# Side-chain preferences of a minibinder against an Lrp family regulator

This site on a DNA-binding Lrp family transcriptional regulator from Rhodobacterales poses a mixed chemical problem. An exposed strand offers backbone hydrogen bonds, while the neighbouring helical surface interleaves hydrophobic and polar side chains. A binder has to cover the former without leaving the latter buried and unpaired.

Target sequence: MPDLDKTDQQILDLMKRDSRIPNSELAEQVGLSPSTCWRRVKALENAGVIRHYTVALDDARQGLGFGAIVHVRLTRHDPDQLAAFLRVVQNRQEIRACHATTGQADYHLHVVCADIEAYNVFLDQVLFRIPAVASAQTNVILRTIKV

Starting minibinder, 74 residues: SNNGNRYVVLMSELKPSEVEKEVEIFAKILDLNEKETELLRKILKYLLGKAEKIEADKEKGSLRINFDREIRRR

All structures and binding outcomes here come from computation, not experiment. Each design is built on and compared with the best so far, called the baseline.

## The pairing strand and helix 2

The binder's third strand pairs with the target's strand. L63Q replaces a leucine there that rests against target Val140 and hydrogen-bonds with it through the backbone. What follows for predicted binding is impairment. No reliable pose emerges, but a polar amide is plausibly a poor cover for valine. Leu63 stays.

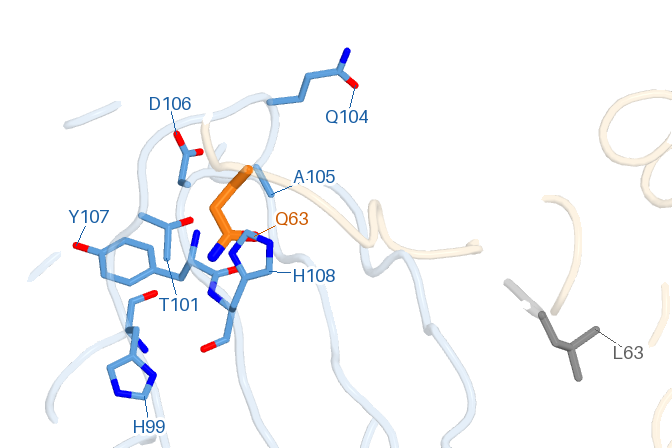
L63Q laid onto the earlier design's pose, with the old side chain gray, the new one orange, and target residues including His99, Thr101, Tyr107 and His108 blue. In every panel, a dashed line is a polar contact in that particular model; the text counts only contacts that most of the models share.

K42R+L47G alters binder helix 2, where Lys42 grazes target Ile116 and Leu47 sits against it. In summary, the prediction is a setback, and the baseline stands. This design cannot be placed with confidence. Glycine removes a hydrophobic side chain and may loosen the helix, although the effects of the two substitutions cannot be separated.

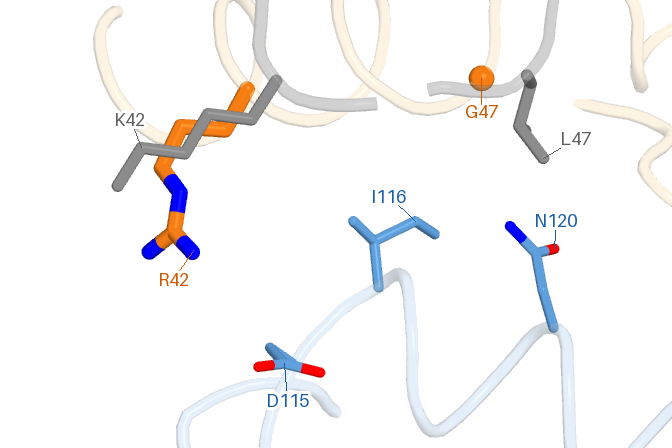
K42R+L47G with target Asp115, Ile116 and Asn120.

## Helix 3 and the strand edge

Arg72, in binder helix 3, has no persistent contact with the target. In this binder, R72Y is predicted to boost binding. The tyrosine lies against target Asn120, Leu123, Asp124 and Phe128, hydrogen-bonding to the Asn120 side chain and to the backbone of Asn120 and Asp124. A ring with a polar tip appears well matched to this mixed surface, and Tyr72 enters the baseline.

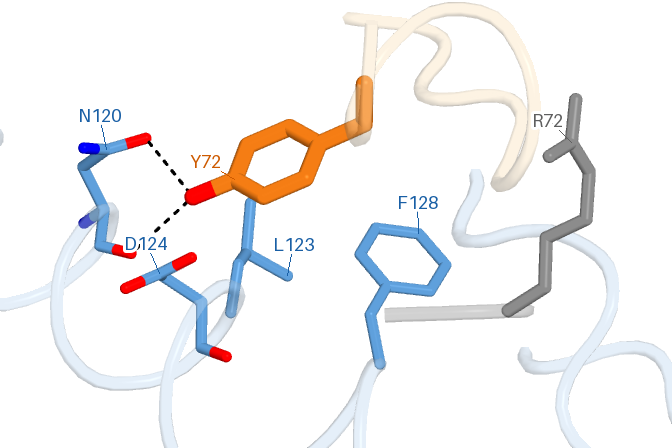
R72Y, with the old binder laid onto the new pose, beside target Asn120, Leu123, Asp124 and Phe128.

Binder Glu36 forms a salt bridge with target Arg143, while binder Leu63 now touches target Leu142 as well as Val140. The E36M+L63F design is expected to bind more weakly than the baseline and is set aside. Its pose is uncertain. The cause could be the missing charge, crowding by the ring at the paired strands, or both.

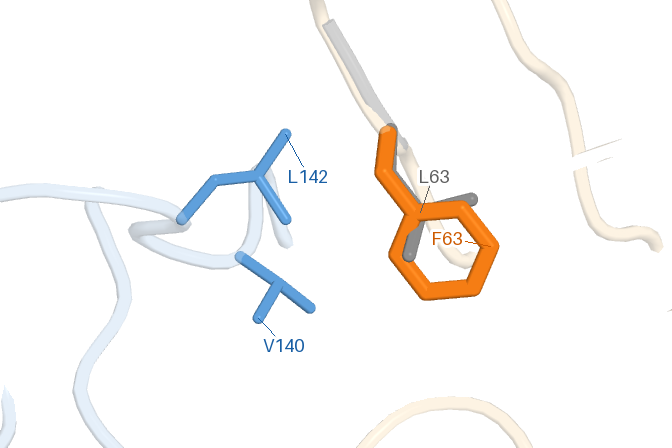
L63F with target Val140 and Leu142.

The binder is next changed by R64F+R73Y. Its Arg64 lies across target Gln137 and Asn139, hydrogen-bonding to the latter, and its Arg73 only brushes target Phe128. No net effect on binding is predicted. Phe64 keeps the packing without the hydrogen bond, while Tyr73 meets Phe128 and hydrogen-bonds to target Asp124. A loss and a gain may cancel, or both may be minor. Neither substitution is kept.

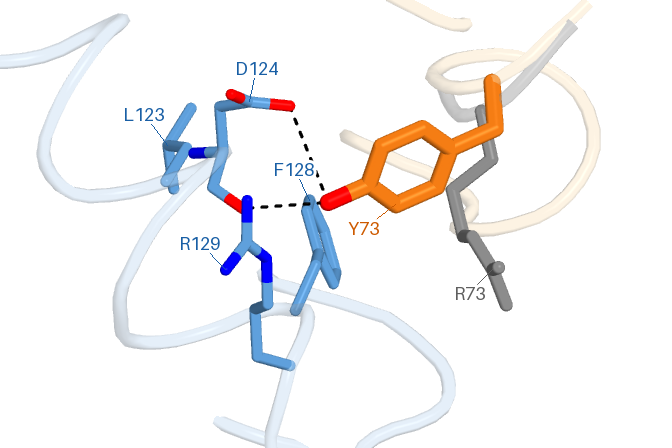
R73Y with target Leu123, Asp124, Phe128 and Arg129.

## The surface around target Ile116

L47F exchanges the helix 2 leucine that contacts target Ile116. The computed result is an improvement, and Phe47 joins the baseline. The ring retains Ile116 and reaches target Asn120, although binder Phe67 loses contact with target Tyr119. Broader coverage of the target helix is a likely explanation.

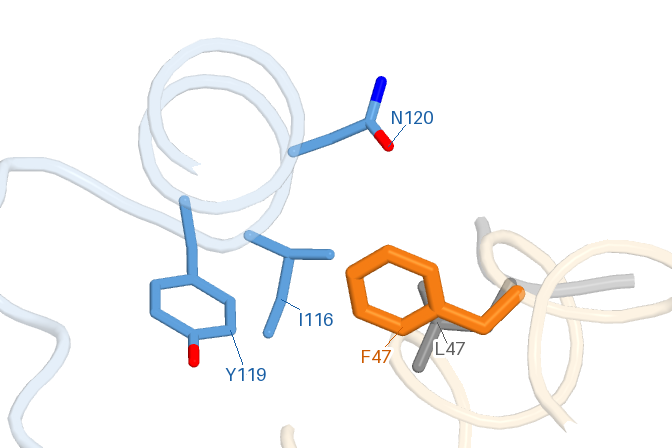
L47F with target Ile116, Tyr119 and Asn120.

F47Y adds a hydroxyl to that ring where it meets Ile116 and Asn120. In this binder, the substitution reduces predicted binding. Tyr47 keeps both neighbours and adds target Leu123, so the contacts alone do not explain the decline. The hydroxyl may give up water without finding a hydrogen-bond partner. Phe47 stays.

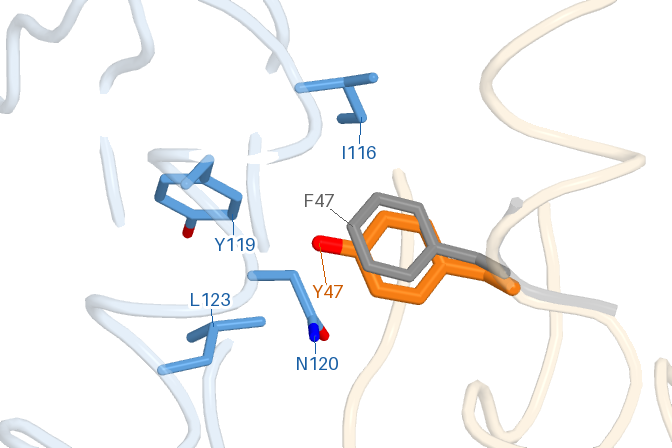
F47Y with target Ile116, Tyr119, Asn120 and Leu123.

On the same binder helix, Leu39 touches target Phe66. The L39W design is expected to bind less well than the baseline. Tryptophan extends from Phe66 to target Ile116, Val140 and Leu142, and binder Arg69 gains contact with target Pro131. The bulky indole may strain the fit despite its wider reach. Leu39 is retained.

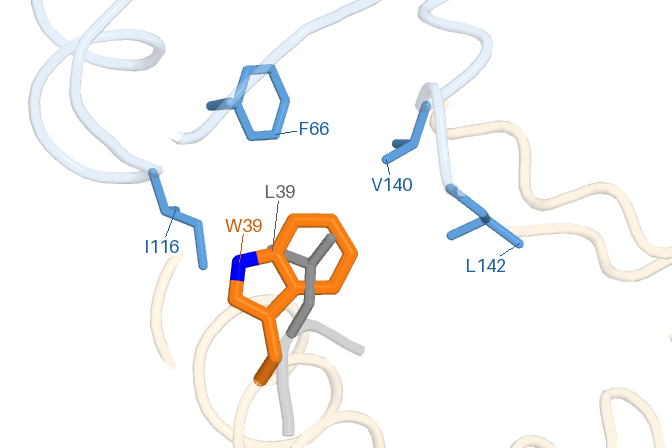
L39W with target Phe66, Ile116, Val140 and Leu142.

## The target Phe128 patch and adjoining strand

The binder is changed by F67W at a strand residue that contacts target Leu123, Phe128, Ala136 and Thr138. What follows is a large impairment in predicted binding. Tryptophan preserves the backbone pairing with Ala136 and most of the packing, but hydrogen-bonds to Thr138 instead of nestling against it. Binder Arg69 also gains a hydrogen bond to the target Pro131 backbone. The pocket seems to suit the smaller, wholly nonpolar ring, and Phe67 stays.

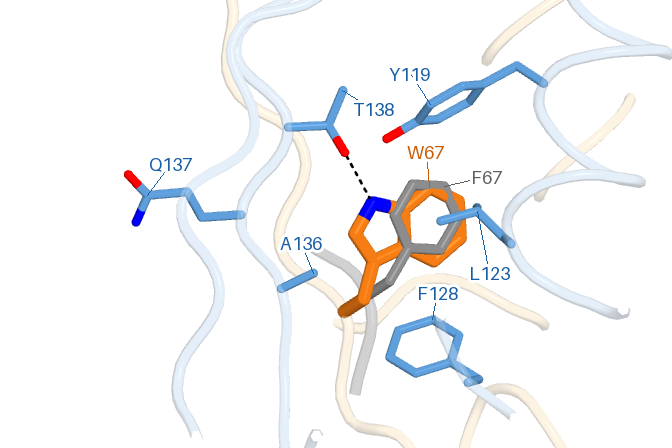
F67W with target Tyr119, Leu123, Phe128, Ala136, Gln137 and Thr138.

S1G+Y72R changes the binder's first residue, which has no lasting target contact, and the tyrosine that engages target Asn120, Leu123, Asp124 and Phe128. In summary, the prediction is a major setback, and the pair is dropped. Gly1 remains unengaged. Arg72 hydrogen-bonds to Asn120, touches Leu123 and Phe128 and forms a salt bridge with Asp124, but lacks the tyrosine's bonds to the target backbone. Binder Arg69 also stops packing against target Ala134. Position 72 is the likelier cause, though this design does not isolate it.

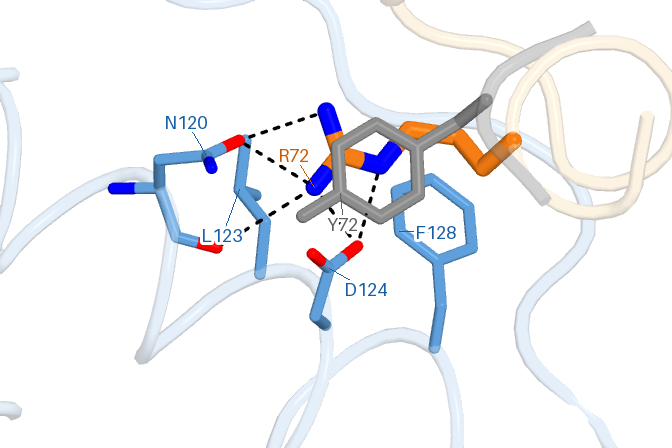
Y72R with target Asn120, Leu123, Asp124 and Phe128.

Gly61, early in the binder's pairing strand, lies just within reach of target Leu142. In this binder, G61N does not appreciably alter predicted binding. Asparagine only skims target Leu142 and Arg143, probably too lightly to matter, and the baseline keeps glycine.

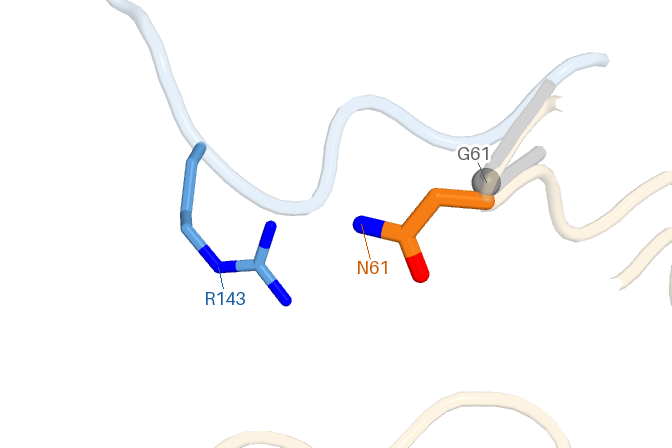
G61N with target Arg143.

Y72R alone replaces the ring that covers target Leu123 and Phe128 and hydrogen-bonds to the backbone of Asn120 and Asp124. This design is expected to bind far more weakly than the baseline. Arginine keeps the bonds to Asn120 and touches both hydrophobic residues, but meets Asp124 through a salt bridge instead of its backbone. Elsewhere, binder Arg64 loses its hydrogen bond to target Asn139, and binder Arg73 no longer sits near target Arg129. This substitution is thus sufficient for a large predicted loss, probably because a flexible, charged chain cannot reproduce the ring's fit. Tyr72 stays.

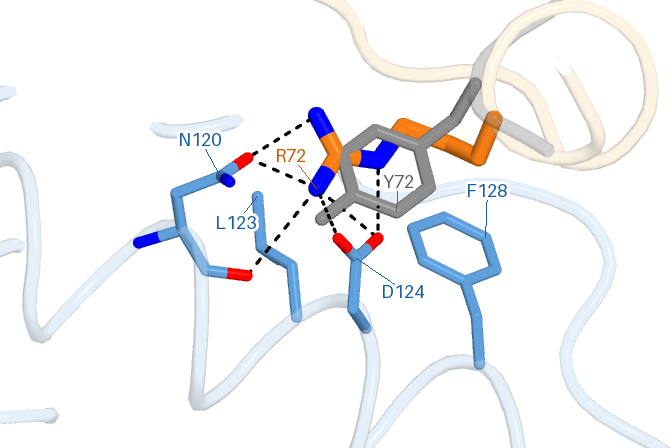
Y72R beside target Asn120, Leu123, Asp124 and Phe128.

## The target loop and the interface rim

The binder is changed by L40V+R69K. Its Leu40 makes no regular target contact, whereas its Arg69 leans on target Phe128 and Ala134 and hydrogen-bonds to the backbone of Phe128, Ile130, Val133 and Ala134. What follows for predicted binding is enhancement, and both substitutions are carried forward. Val40 stays outside the interface. Lys69 keeps the Phe128 packing and the bonds to Ile130, Val133 and Ala134. No new contact explains the gain, and neither substitution can be credited alone.

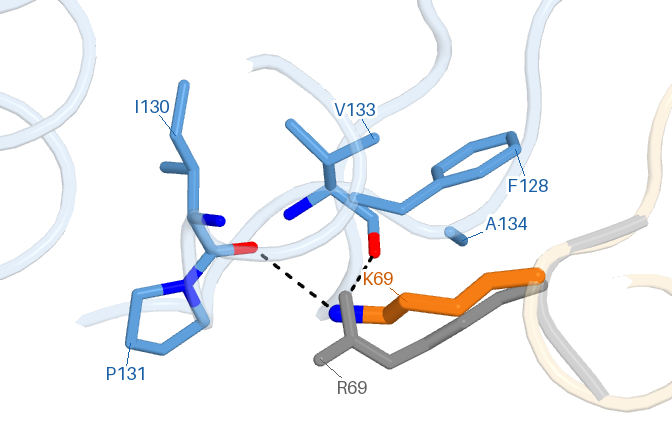
R69K with target Phe128, Ile130, Pro131, Val133 and Ala134.

Y46L replaces a helix 2 tyrosine that lies over target Ile116, Glu117 and Asn120 and hydrogen-bonds to Asn120. The computed result is an improvement, giving a new baseline. Leucine contacts only Ile116 and Asn120, while neighbouring binder Phe47 now reaches target Leu123. The smaller side chain may let the helices settle together, outweighing the lost hydrogen bond.

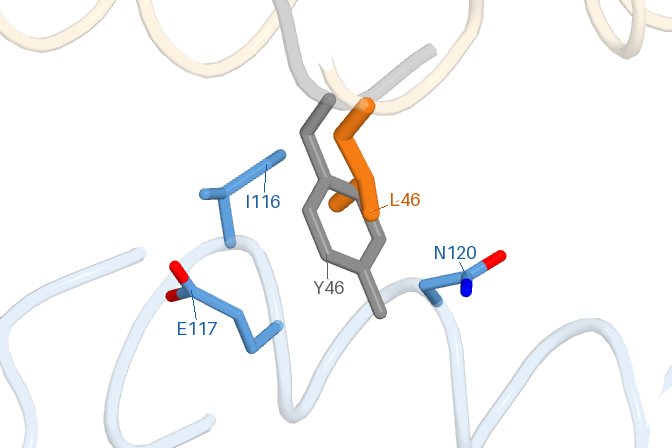
Y46L with target Ile116, Glu117 and Asn120.

Ala56, in binder strand 2, makes no sustained contact with the target. In this binder, A56V leaves predicted binding about the same. Valine is equally remote, which probably explains the result, and it is not adopted.

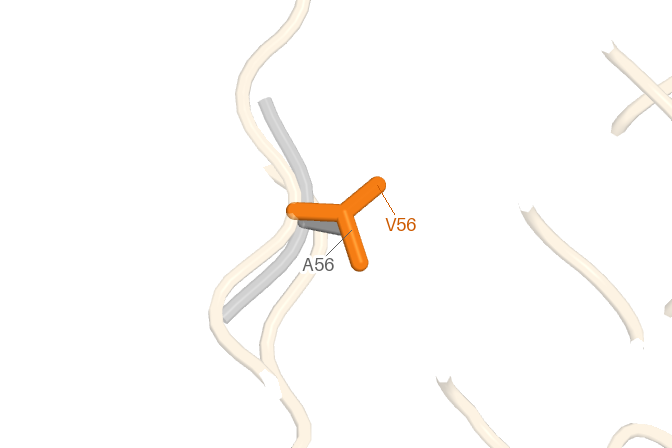
A56V, with no target residue near enough to be drawn.

Lys50, in a binder loop, makes glancing contact with target Asn120. The K50L design is expected to bind on par with the baseline. Leucine is similarly marginal and apparently finds no hydrophobic surface to cover. Lys50 stays.

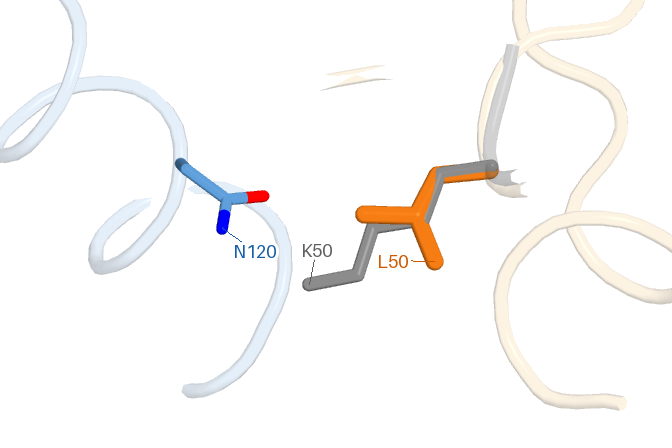
K50L with target Asn120.

## The assembled interface

The best design carries L40V+Y46L+L47F+R69K+R72Y. Its predicted binding is far better than that of the starting design, and its interface is modelled with confidence.

Final sequence: SNNGNRYVVLMSELKPSEVEKEVEIFAKILDLNEKETELVRKILKLFLGKAEKIEADKEKGSLRINFDKEIYRR

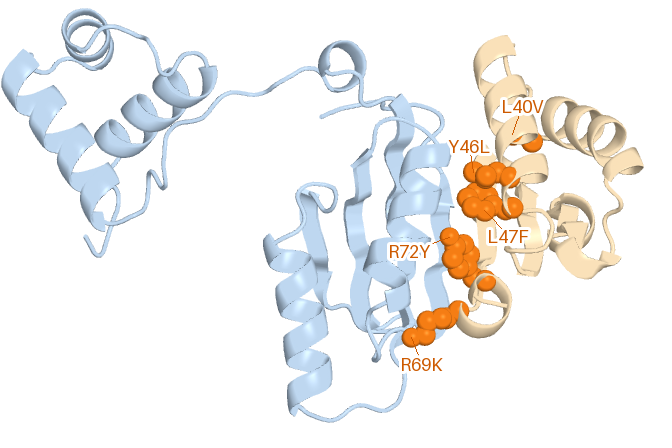
The final complex, with the target pale blue, the binder pale orange and side chains that differ from the start as orange spheres.

The predictions favor a binder strand whose positions 63, 65 and 67 pair with the backbone of target Val140, Thr138 and Ala136. Binder Leu63 and Ile65 cover Val140, and Phe67 fits beside target Leu123 and Phe128. Tyrosine at binder position 72 is strongly preferred over arginine, apparently because it combines ring packing with hydrogen bonds to the target helix. Binder Lys69, favored together with Val40, bonds to the backbone of the target loop.

Around target Ile116, the predictions favor a nonpolar helix face of binder Leu39, Ile43, Leu46 and Phe47. They disfavor tryptophan at 39 or 67, tyrosine at 46 or 47 and glutamine at 63, as well as K42R+L47G and E36M+L63F as pairs. The substitutions tried at peripheral positions 50, 56 and 61 make little difference. Overall, modelled binding rewards side chains of fitting size and polarity more than it rewards extra contacts.